Mutating a nanobody against a Microcystis plasmid stabilization protein

The target was the plasmid stabilization system protein from Microcystis.

Target sequence: MSKIIFSPSARLDLKQVNSYLATKNPQAARNLKEKIQQACKKLAKFLNLGRRRDELIPSLRSFPVEDYLIFYFPLENGIEIARVVSGYRDLDTMFDLD

Starting nanobody, numbered sequentially along the chain: QVQLQESGGGLVQAGGSLRLSCAASGHTSDIDIMGWFRQAPGKEREFVGAIRIRSGSTSYADSVKDRFTISRDNAKNTVYLEMNNLKPEDTAVYYCAADDGFFDFVDYPENYEYWGQGTQVTVSS

Co-folded model of the target and the binder:
Amino acid sequence: MSKIIFSPSARLDLKQVNSYLATKNPQAARNLKEKIQQACKKLAKFLNLGRRRDELIPSLRSFPVEDYLIFYFPLENGIEIARVVSGYRDLDTMFDLD
Amino acid sequence: QVQLQESGGGLVQAGGSLRLSCAASGHTSDIDIMGWFRQAPGKEREFVGAIRIRSGSTSYADSVKDRFTISRDNAKNTVYLEMNNLKPEDTAVYYCAADDGFFDFVDYPENYEYWGQGTQVTVSS
Repeated sequence: MSKIIFSPSARLDLKQVNSYLATKNPQAARNLKEKIQQACKKLAKFLNLGRRRDELIPSLRSFPVEDYLIFYFPLENGIEIARVVSGYRDLDTMFDLD
Repeated sequence: QVQLQESGGGLVQAGGSLRLSCAASGHTSDIDIMGWFRQAPGKEREFVGAIRIRSGSTSYADSVKDRFTISRDNAKNTVYLEMNNLKPEDTAVYYCAADDGFFDFVDYPENYEYWGQGTQVTVSS
């Protein structure tokens, strides 16, 4: 019943992260994919587990997986993944949103 | 660009069987998940089942898993939905969907990039 859906930007982020890692270490890319999947399942069950990021976008939350942050919105019956990005990037420029 | 074309819909009596086909064309090399969804009038589009193209692994909605079977013919870039013991509540437009399948969250129509036009299945009592 709990939804786990990905925005277009999140889908692009994940393709880029996977392409980067897969050329360097395919096992690390597969491991990261699995950890992100498990994190998404956990966040869909415990919607408020991630850190509030209202300073970026109202209702946005973040959750770390390895060197990456999963940004998501709680939904009535699940989550929508908004972005998946490196934890050390300048977040203000990444969320210069419409 | 991937195009999907469903076929095989029609009218069938309760208890009967029907096989739907979904032919994929275009740039299909990145596609690893193909799914079937259905939508009855006034209802939301619901998951029926999906197949992983490379592994052949399948999954089904609980309401159909004893009656429906998904199979593939990779040489023809086609997946099939075999529907047995059909019931009036199976009446819907059936849609084929496809995606690269990066994650295992295949139950949600929002996670599929490509869609067919749908084929009507009507099960009469």

All structures were computed, so every effect on binding is a prediction rather than a measurement.

In round 1, the Asn111Met mutation in the binder's CDR3 loop severely impaired predicted binding. Asn111 had hydrogen bonded to the backbone of target strand residues Ile4 and Phe6, rested against Ile5, and bonded to Arg11 through its own backbone. With methionine, the binder could not be placed reliably. A methionine side chain lacks the amide needed to pair with a strand's backbone, which probably explains the loss. Asn111 stayed.

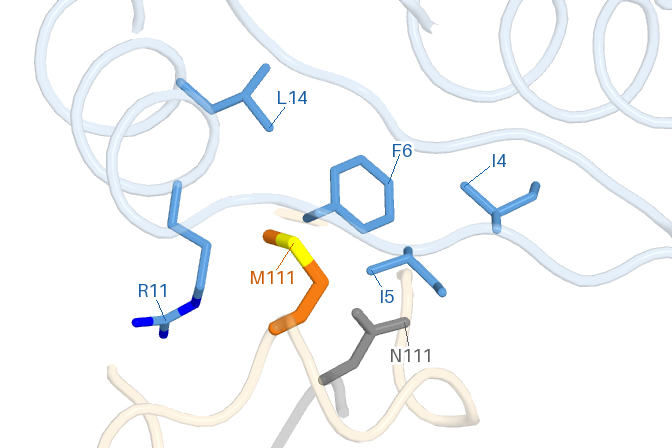
Asn111Met, with the old side chain in gray, the new one in orange, and target residues Ile4, Ile5, Phe6, Arg11 and Leu14 in blue. The close-ups each come from a single predicted structure, whose polar contacts are dashed; the discussion ignores those that don't recur across predictions.

Round 2 paired Phe103Leu with Glu110Gln, a combination I'd call neutral for predicted binding. Leucine kept the ring's contacts with target Phe6, Leu14, Ile36 and Gln37, losing only Lys33, so a smaller hydrophobic side chain seemed adequate. Gln110 still lay against target Ile5 but gave up the salt bridge to Lys3, while binder Glu113 gained one to target Lys15. Neither mutation was kept.

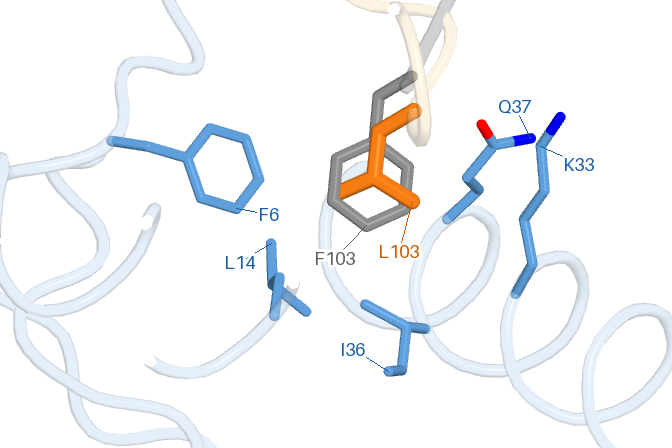
Phe103Leu among target residues Phe6, Leu14, Lys33, Ile36 and Gln37.

Introduced together in round 3, Gly101Asn, Phe105Leu, Val106Leu and Tyr108Asp produced a large loss in predicted binding. Binder positions 101 and 106 had made no steady contact, but Phe105 had sat against target Ile4, Phe6, Gln37, Cys40 and Lys41, and Tyr108 against Ser2, Lys3 and Ile5. Removing both rings was a plausible cause, though no dependable complex emerged to show it. The set was dropped.

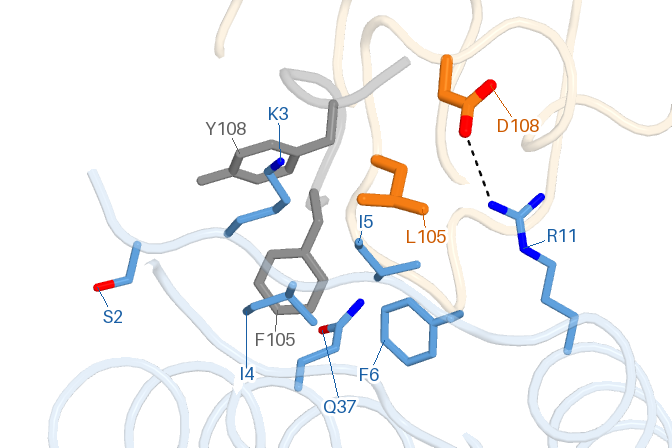
Phe105Leu and Tyr108Asp with target residues Ser2 through Phe6, Arg11 and Gln37.

The round 4 variant, Phe102Trp with Phe105Met, was predicted to bind far worse and was discarded. Binder Phe102 had leaned on Leu14, Asn18 and Lys33 in the target's helices, while Phe105 had spanned strand and helix. One ring grew and the other became a flexible chain. With no trustworthy placement of the variant, the two effects could not be separated.

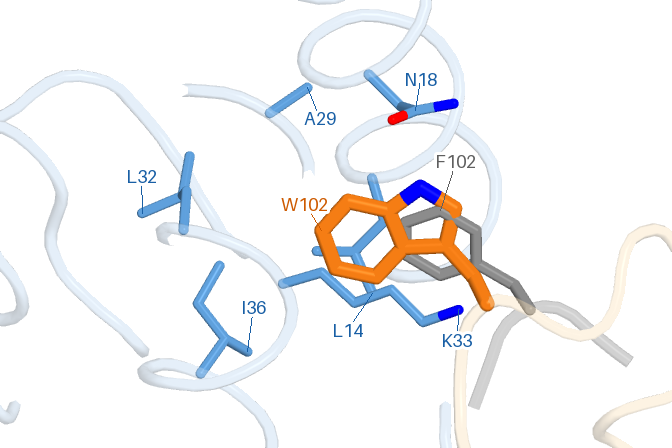
Phe102Trp beside target residues Leu14, Asn18, Ala29, Leu32, Lys33 and Ile36.

Swapped in alone in round 5, Tyr108Glu weakened modelled binding. Glutamate still touched target Lys3 and Ile5, but lost the tyrosine's packing and hydrogen bond at Ser2. The salt bridge from binder Glu110 to target Lys3 also disappeared. An acid near a lysine can look attractive, yet here it apparently did not make up for a broad aromatic surface. Tyrosine was retained.

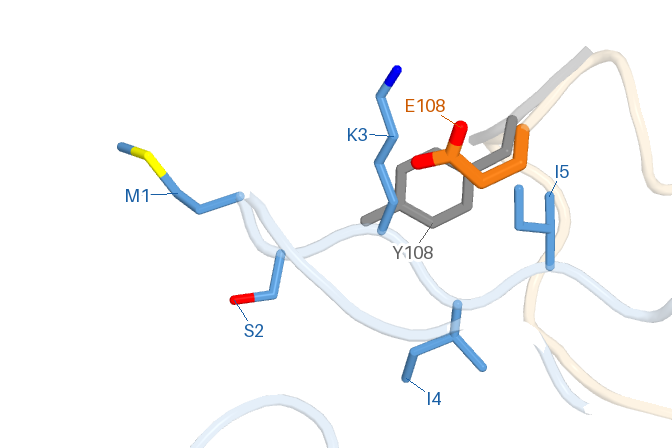
Tyr108Glu alongside target residues Met1 through Ile5.

Round 6 combined Phe102Trp and Glu110Phe, which I'd call a heavy loser in the predictions. The first enlarged the ring beside target Leu14, Asn18 and Lys33, and the second put a bulky, uncharged ring where glutamate had paired with target Lys3. The modelled complex was too uncertain to show what caused the loss, and the pair was set aside.

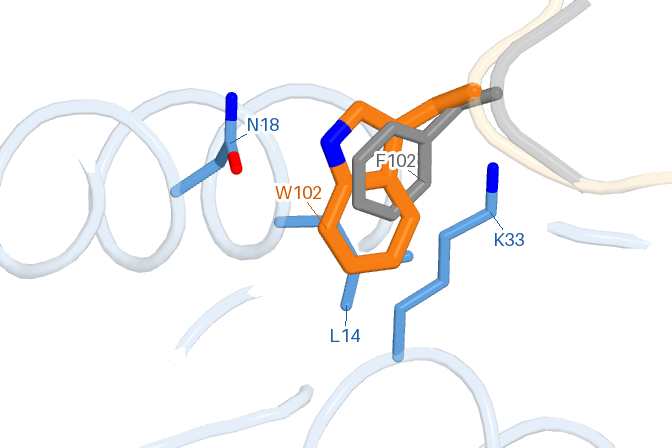
Phe102Trp with target residues Leu14, Asn18 and Lys33.

In round 7, Phe102Pro and Asp107Glu produced a loss in predicted binding. Pro102 preserved a backbone hydrogen bond to target Lys33 but none of the ring's packing, and Glu107 only grazed target Met1. Binder Arg52 also came near the similarly positive Lys33. The missing hydrophobic contact at 102 seemed the likeliest cause, and neither mutation was carried forward.

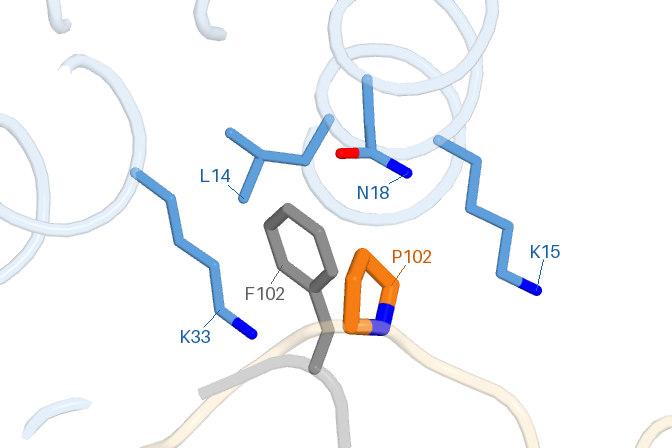
Phe102Pro near target residues Leu14, Lys15, Asn18 and Lys33.

The Asp99Leu and Glu110Leu variant of round 8 was computed to bind worse. Each mutation removed a salt bridge, to target Arg11 and Lys3 respectively. Leu99 hardly reached Arg11, while Leu110 kept only the Ile5 contact. Binder Asp104 also lost its backbone hydrogen bond to target Gln37, and binder Arg52 again approached Lys33. The leucines apparently offered nothing in exchange for the charge pairs, so both acids stayed.

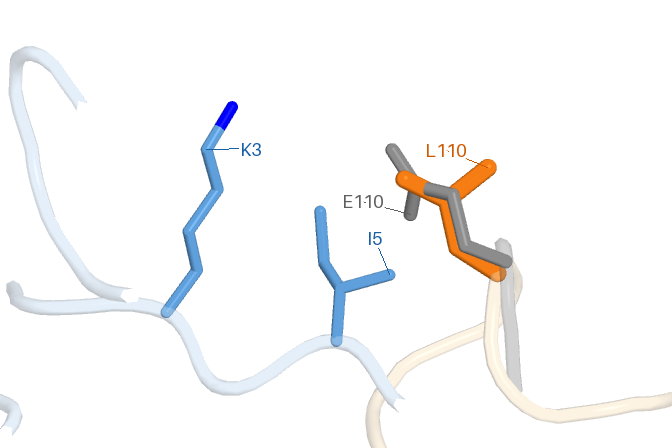
Glu110Leu next to target residues Lys3 and Ile5.

In round 9, Glu113His left predicted binding essentially unaltered. Glutamate had only brushed target Arg11, and histidine made no lasting contact. Small shifts elsewhere may have cancelled out: binder Asp100 gained a salt bridge to Arg11, for example, while binder Tyr108 lost its hydrogen bond to target Ser2. The starting sequence remained the best design so far.

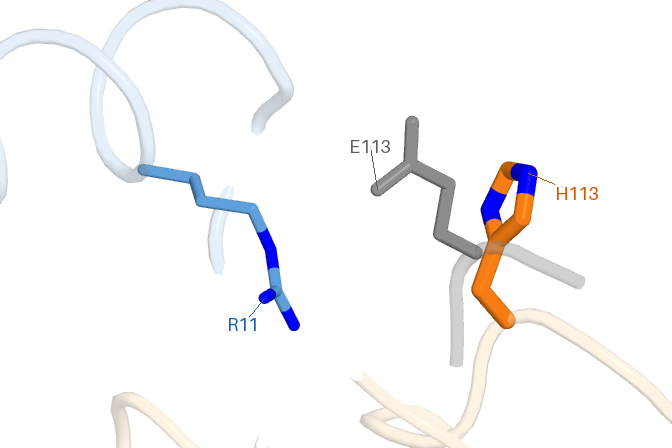
Glu113His with target residue Arg11.

Round 10 brought Phe102Tyr, Phe103Asp, Asp104Leu and Phe105Val, and I'd call the set a major setback for predicted binding. This stretch of the binder had covered target Ile4, Phe6, Leu14, Ile36 and Gln37, and the variant found no convincing position. Burying an aspartate among hydrophobic residues is usually costly, and valine fills less space than phenylalanine, but no single cause was isolated. All four were rejected.

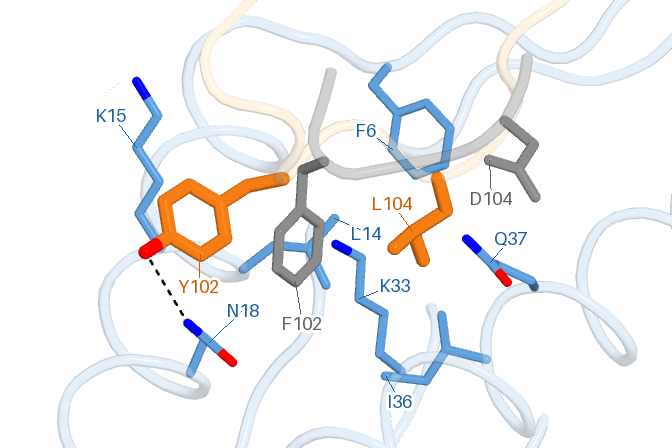
Phe102Tyr and Asp104Leu with target residues including Leu14, Asn18, Lys33 and Gln37.

Introduced alone in round 11, Tyr108Trp produced a gain in predicted binding. Tryptophan lay against the same target residues, Ser2, Lys3 and Ile5, without the tyrosine's hydrogen bond to the Ser2 backbone. No new contact explained the gain, though the larger ring may have covered this strand more fully. The Trp108 variant became the best design so far.

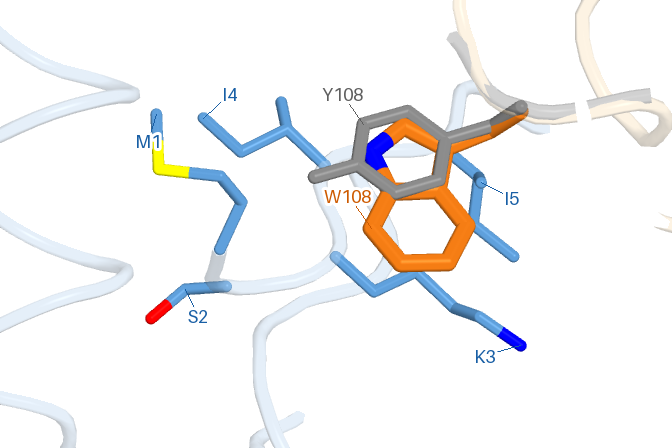
Tyr108Trp alongside target residues Met1 through Ile5.

The round 12 variant, carrying Asp100Glu, Gly101Trp, Phe105Asp and Trp108Arg, was predicted to bind far worse. The binder sat differently, with Trp101 against target Leu14, Lys33, Ile36 and Gln37. Glu100 made a backbone hydrogen bond to target Lys33 in place of the salt bridge to Lys15, Asp105 touched only Ile5, and Arg108 had no steady partner. Replacing two contacting rings with charges may have undone the original arrangement. The set was dropped.

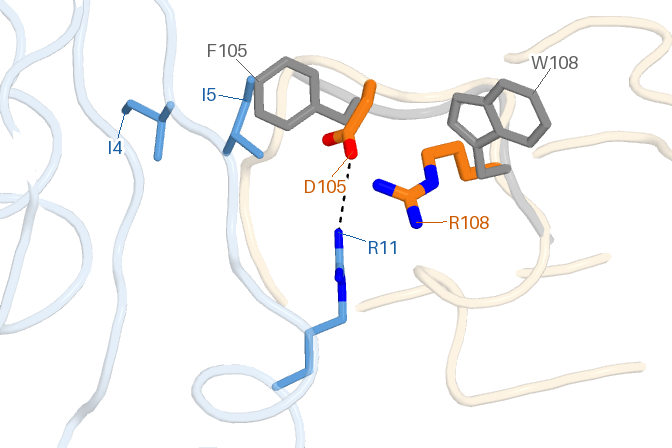
Phe105Asp and Trp108Arg in superimposed binders, with target residues Ile4, Ile5 and Arg11.

Swapped into the best design so far in round 13, Asp100Tyr and Phe102Met boosted predicted binding. Position 100 traded its salt bridge with target Lys15 for a hydrogen bond to Asn18, and binder Glu113 took over Lys15. Met102 kept the packing against target Leu14, Asn18 and Lys33, though not the backbone hydrogen bond. Adding a polar contact while Lys15 stayed paired may have helped, but neither mutation was tested alone. Both were carried forward.

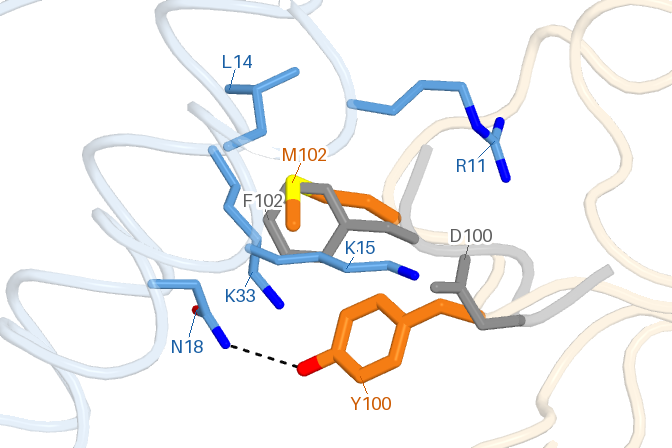
Phe102Met and Asp100Tyr with target residues Arg11, Leu14, Lys15, Asn18 and Lys33.

Round 14 tried Val106Leu with Trp108Arg, which I'd call a loser by a wide margin for modelled binding. Binder Val106 had no steady contact, whereas Trp108 had covered target Ser2, Lys3 and Ile5. Arginine would remove that ring and bring positive charge near Lys3, a tentative explanation because the variant could not be positioned with certainty. Neither mutation was kept.

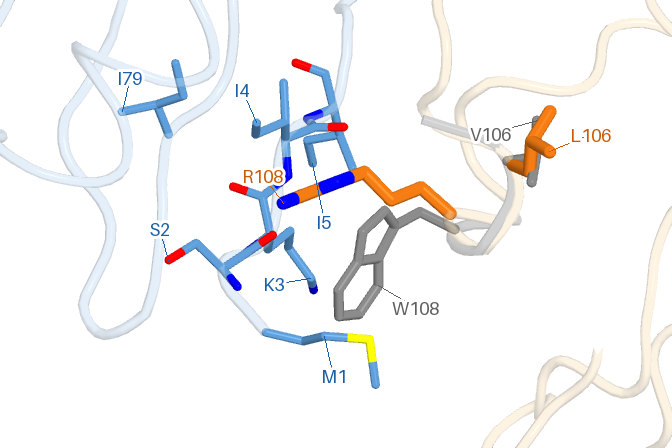
Trp108Arg and Val106Leu in superimposed binders, with target residues Met1 through Ile5 and Ile79.

In round 15, Phe105Ile and Asp107Pro produced a steep loss in predicted binding. Ile105 held none of the ring's contacts, and Pro107 lost a faint touch on target Met1. Binder Asp99 let go of target Arg11, and binder Asp104 left Gln37 for a salt bridge with target Lys41. Branched isoleucine may have fitted poorly, or proline may have bent the loop away. The pair was discarded.

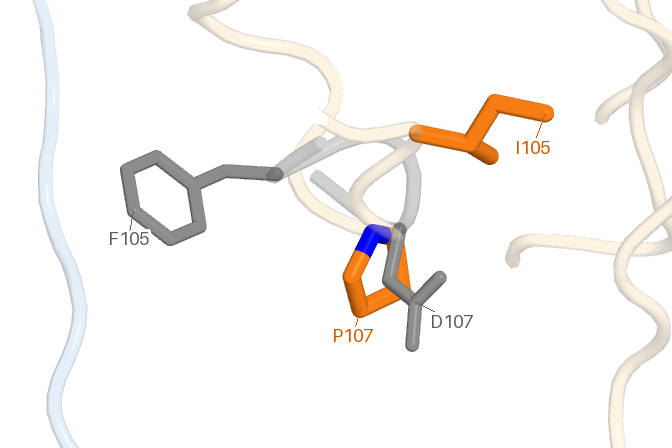
Phe105Ile and Asp107Pro in superimposed binders.

The round 16 variant, with Met102Trp, Phe103Leu, Trp108Glu and Glu110Arg, was predicted to bind better. Trp102 kept methionine's partners and reached further, to target Val17, Leu32 and Ile36, adding a hydrogen bond to Asn18 and a backbone one to Lys33. Leu103 retained all of the phenylalanine's partners. Glu108 touched only target Ile5, while Arg110 kept its own Ile5 contact and took over a backbone hydrogen bond to Arg11 from binder Asn111. In CDR1, Asp30 replaced Glu113 as the salt bridge partner of target Lys15.

The wider reach of Trp102 is a tempting explanation, but tryptophan had also been there in rounds 4 and 6. Perhaps the smaller Leu103 made room for it, or its earlier companion mutations were to blame. Glu108, unfavorable alone in round 5, may simply have been carried by the others. All four entered the best design so far.

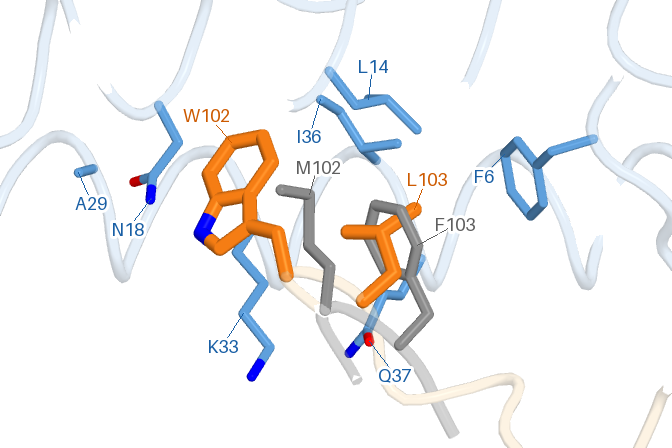
Met102Trp and Phe103Leu among target residues Phe6, Leu14, Asn18, Ala29, Lys33, Ile36 and Gln37.

In round 17, Asp30Leu and Asp104Arg sharply impaired predicted binding. Binder Asp30 had paired with target Lys15, and Asp104 with target Lys33 while also contacting Gln37. The mutations removed both acids and placed a positive charge where Lys33 could repel it. That probably mattered, although no reliable complex was available to confirm it. Both aspartates stayed.

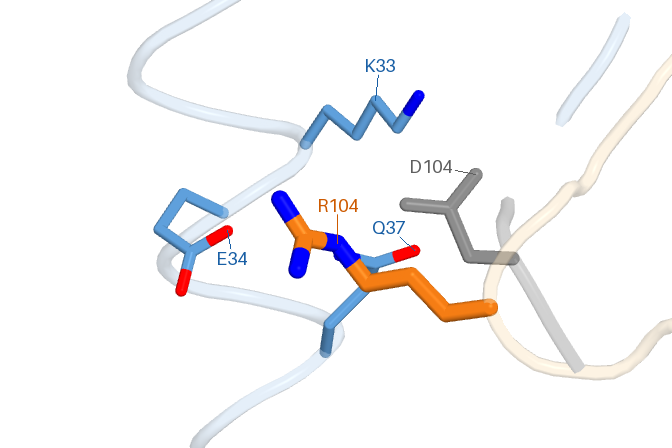
Asp104Arg in superimposed binders, with target residues Lys33, Glu34 and Gln37.

Round 18 combined Trp102Pro and Arg110Glu, and I'd call the result a large predicted loss. Of the tryptophan's many target partners, proline kept only Leu14, and both hydrogen bonds vanished. Glu110 made the same contacts as arginine, and binder Glu108 gained one with target Lys3. As in round 7, the contacts pointed toward lost packing at 102. Neither mutation was kept.

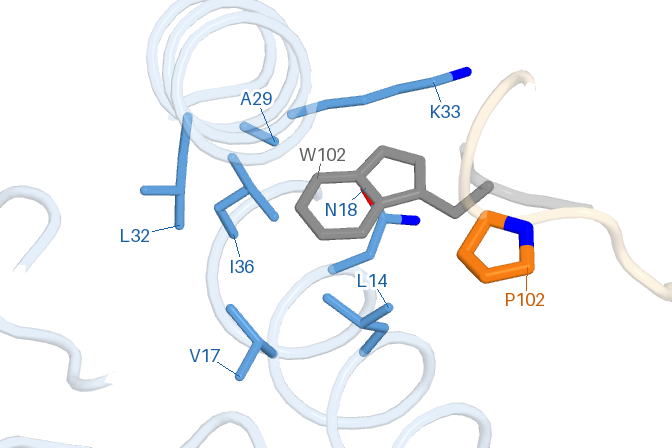
Trp102Pro among target residues Leu14, Val17, Asn18, Ala29, Leu32, Lys33 and Ile36.

The best design overall came from round 16 and differed from the start by Asp100Tyr, Phe102Trp, Phe103Leu, Tyr108Glu and Glu110Arg. It was predicted to bind far better than the starting nanobody, with a confidently modelled interface.

Final sequence: QVQLQESGGGLVQAGGSLRLSCAASGHTSDIDIMGWFRQAPGKEREFVGAIRIRSGSTSYADSVKDRFTISRDNAKNTVYLEMNNLKPEDTAVYYCAADYGWLDFVDEPRNYEYWGQGTQVTVSS

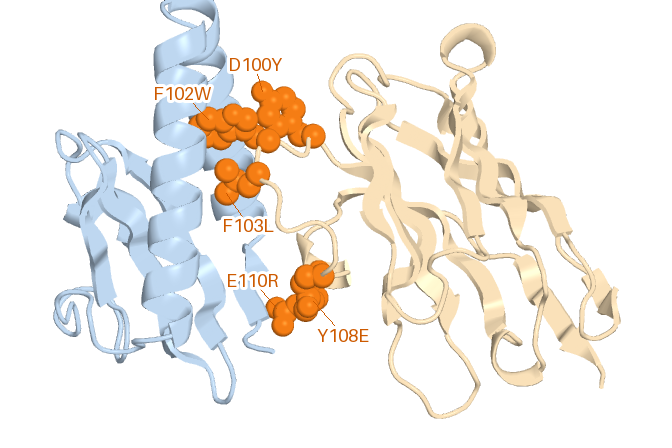
The final complex, with the target in pale blue, the binder in pale orange, and side chains that differ from the start as orange spheres.

Against this target, the predictions favored a hydrophobic core in CDR3, formed by binder positions 102, 103 and 105. Position 102 suited a sizable side chain against the target's helices, with tryptophan reaching furthest when accompanied by Leu103. Position 103 accepted leucine or phenylalanine. Position 105 was best left as phenylalanine, since every variant that replaced it fared far worse, although it was never mutated alone.

Around that core, the predictions favored Asn111 for hydrogen bonding to the target's strand, Tyr100 beside target Asn18, and aspartates at 30, 99 and 104 facing target Lys15, Arg11 and Lys33. At 108, single mutations favored tryptophan over tyrosine and tyrosine over glutamate, so the final glutamate should not be read as a preference. Position 110 accommodated either charge. The choices to avoid were methionine at 111 and, on the weaker evidence of combined mutations, proline at 102, charges in the hydrophobic core, arginine at 104 or 108, and leucine in place of the salt-bridging aspartates.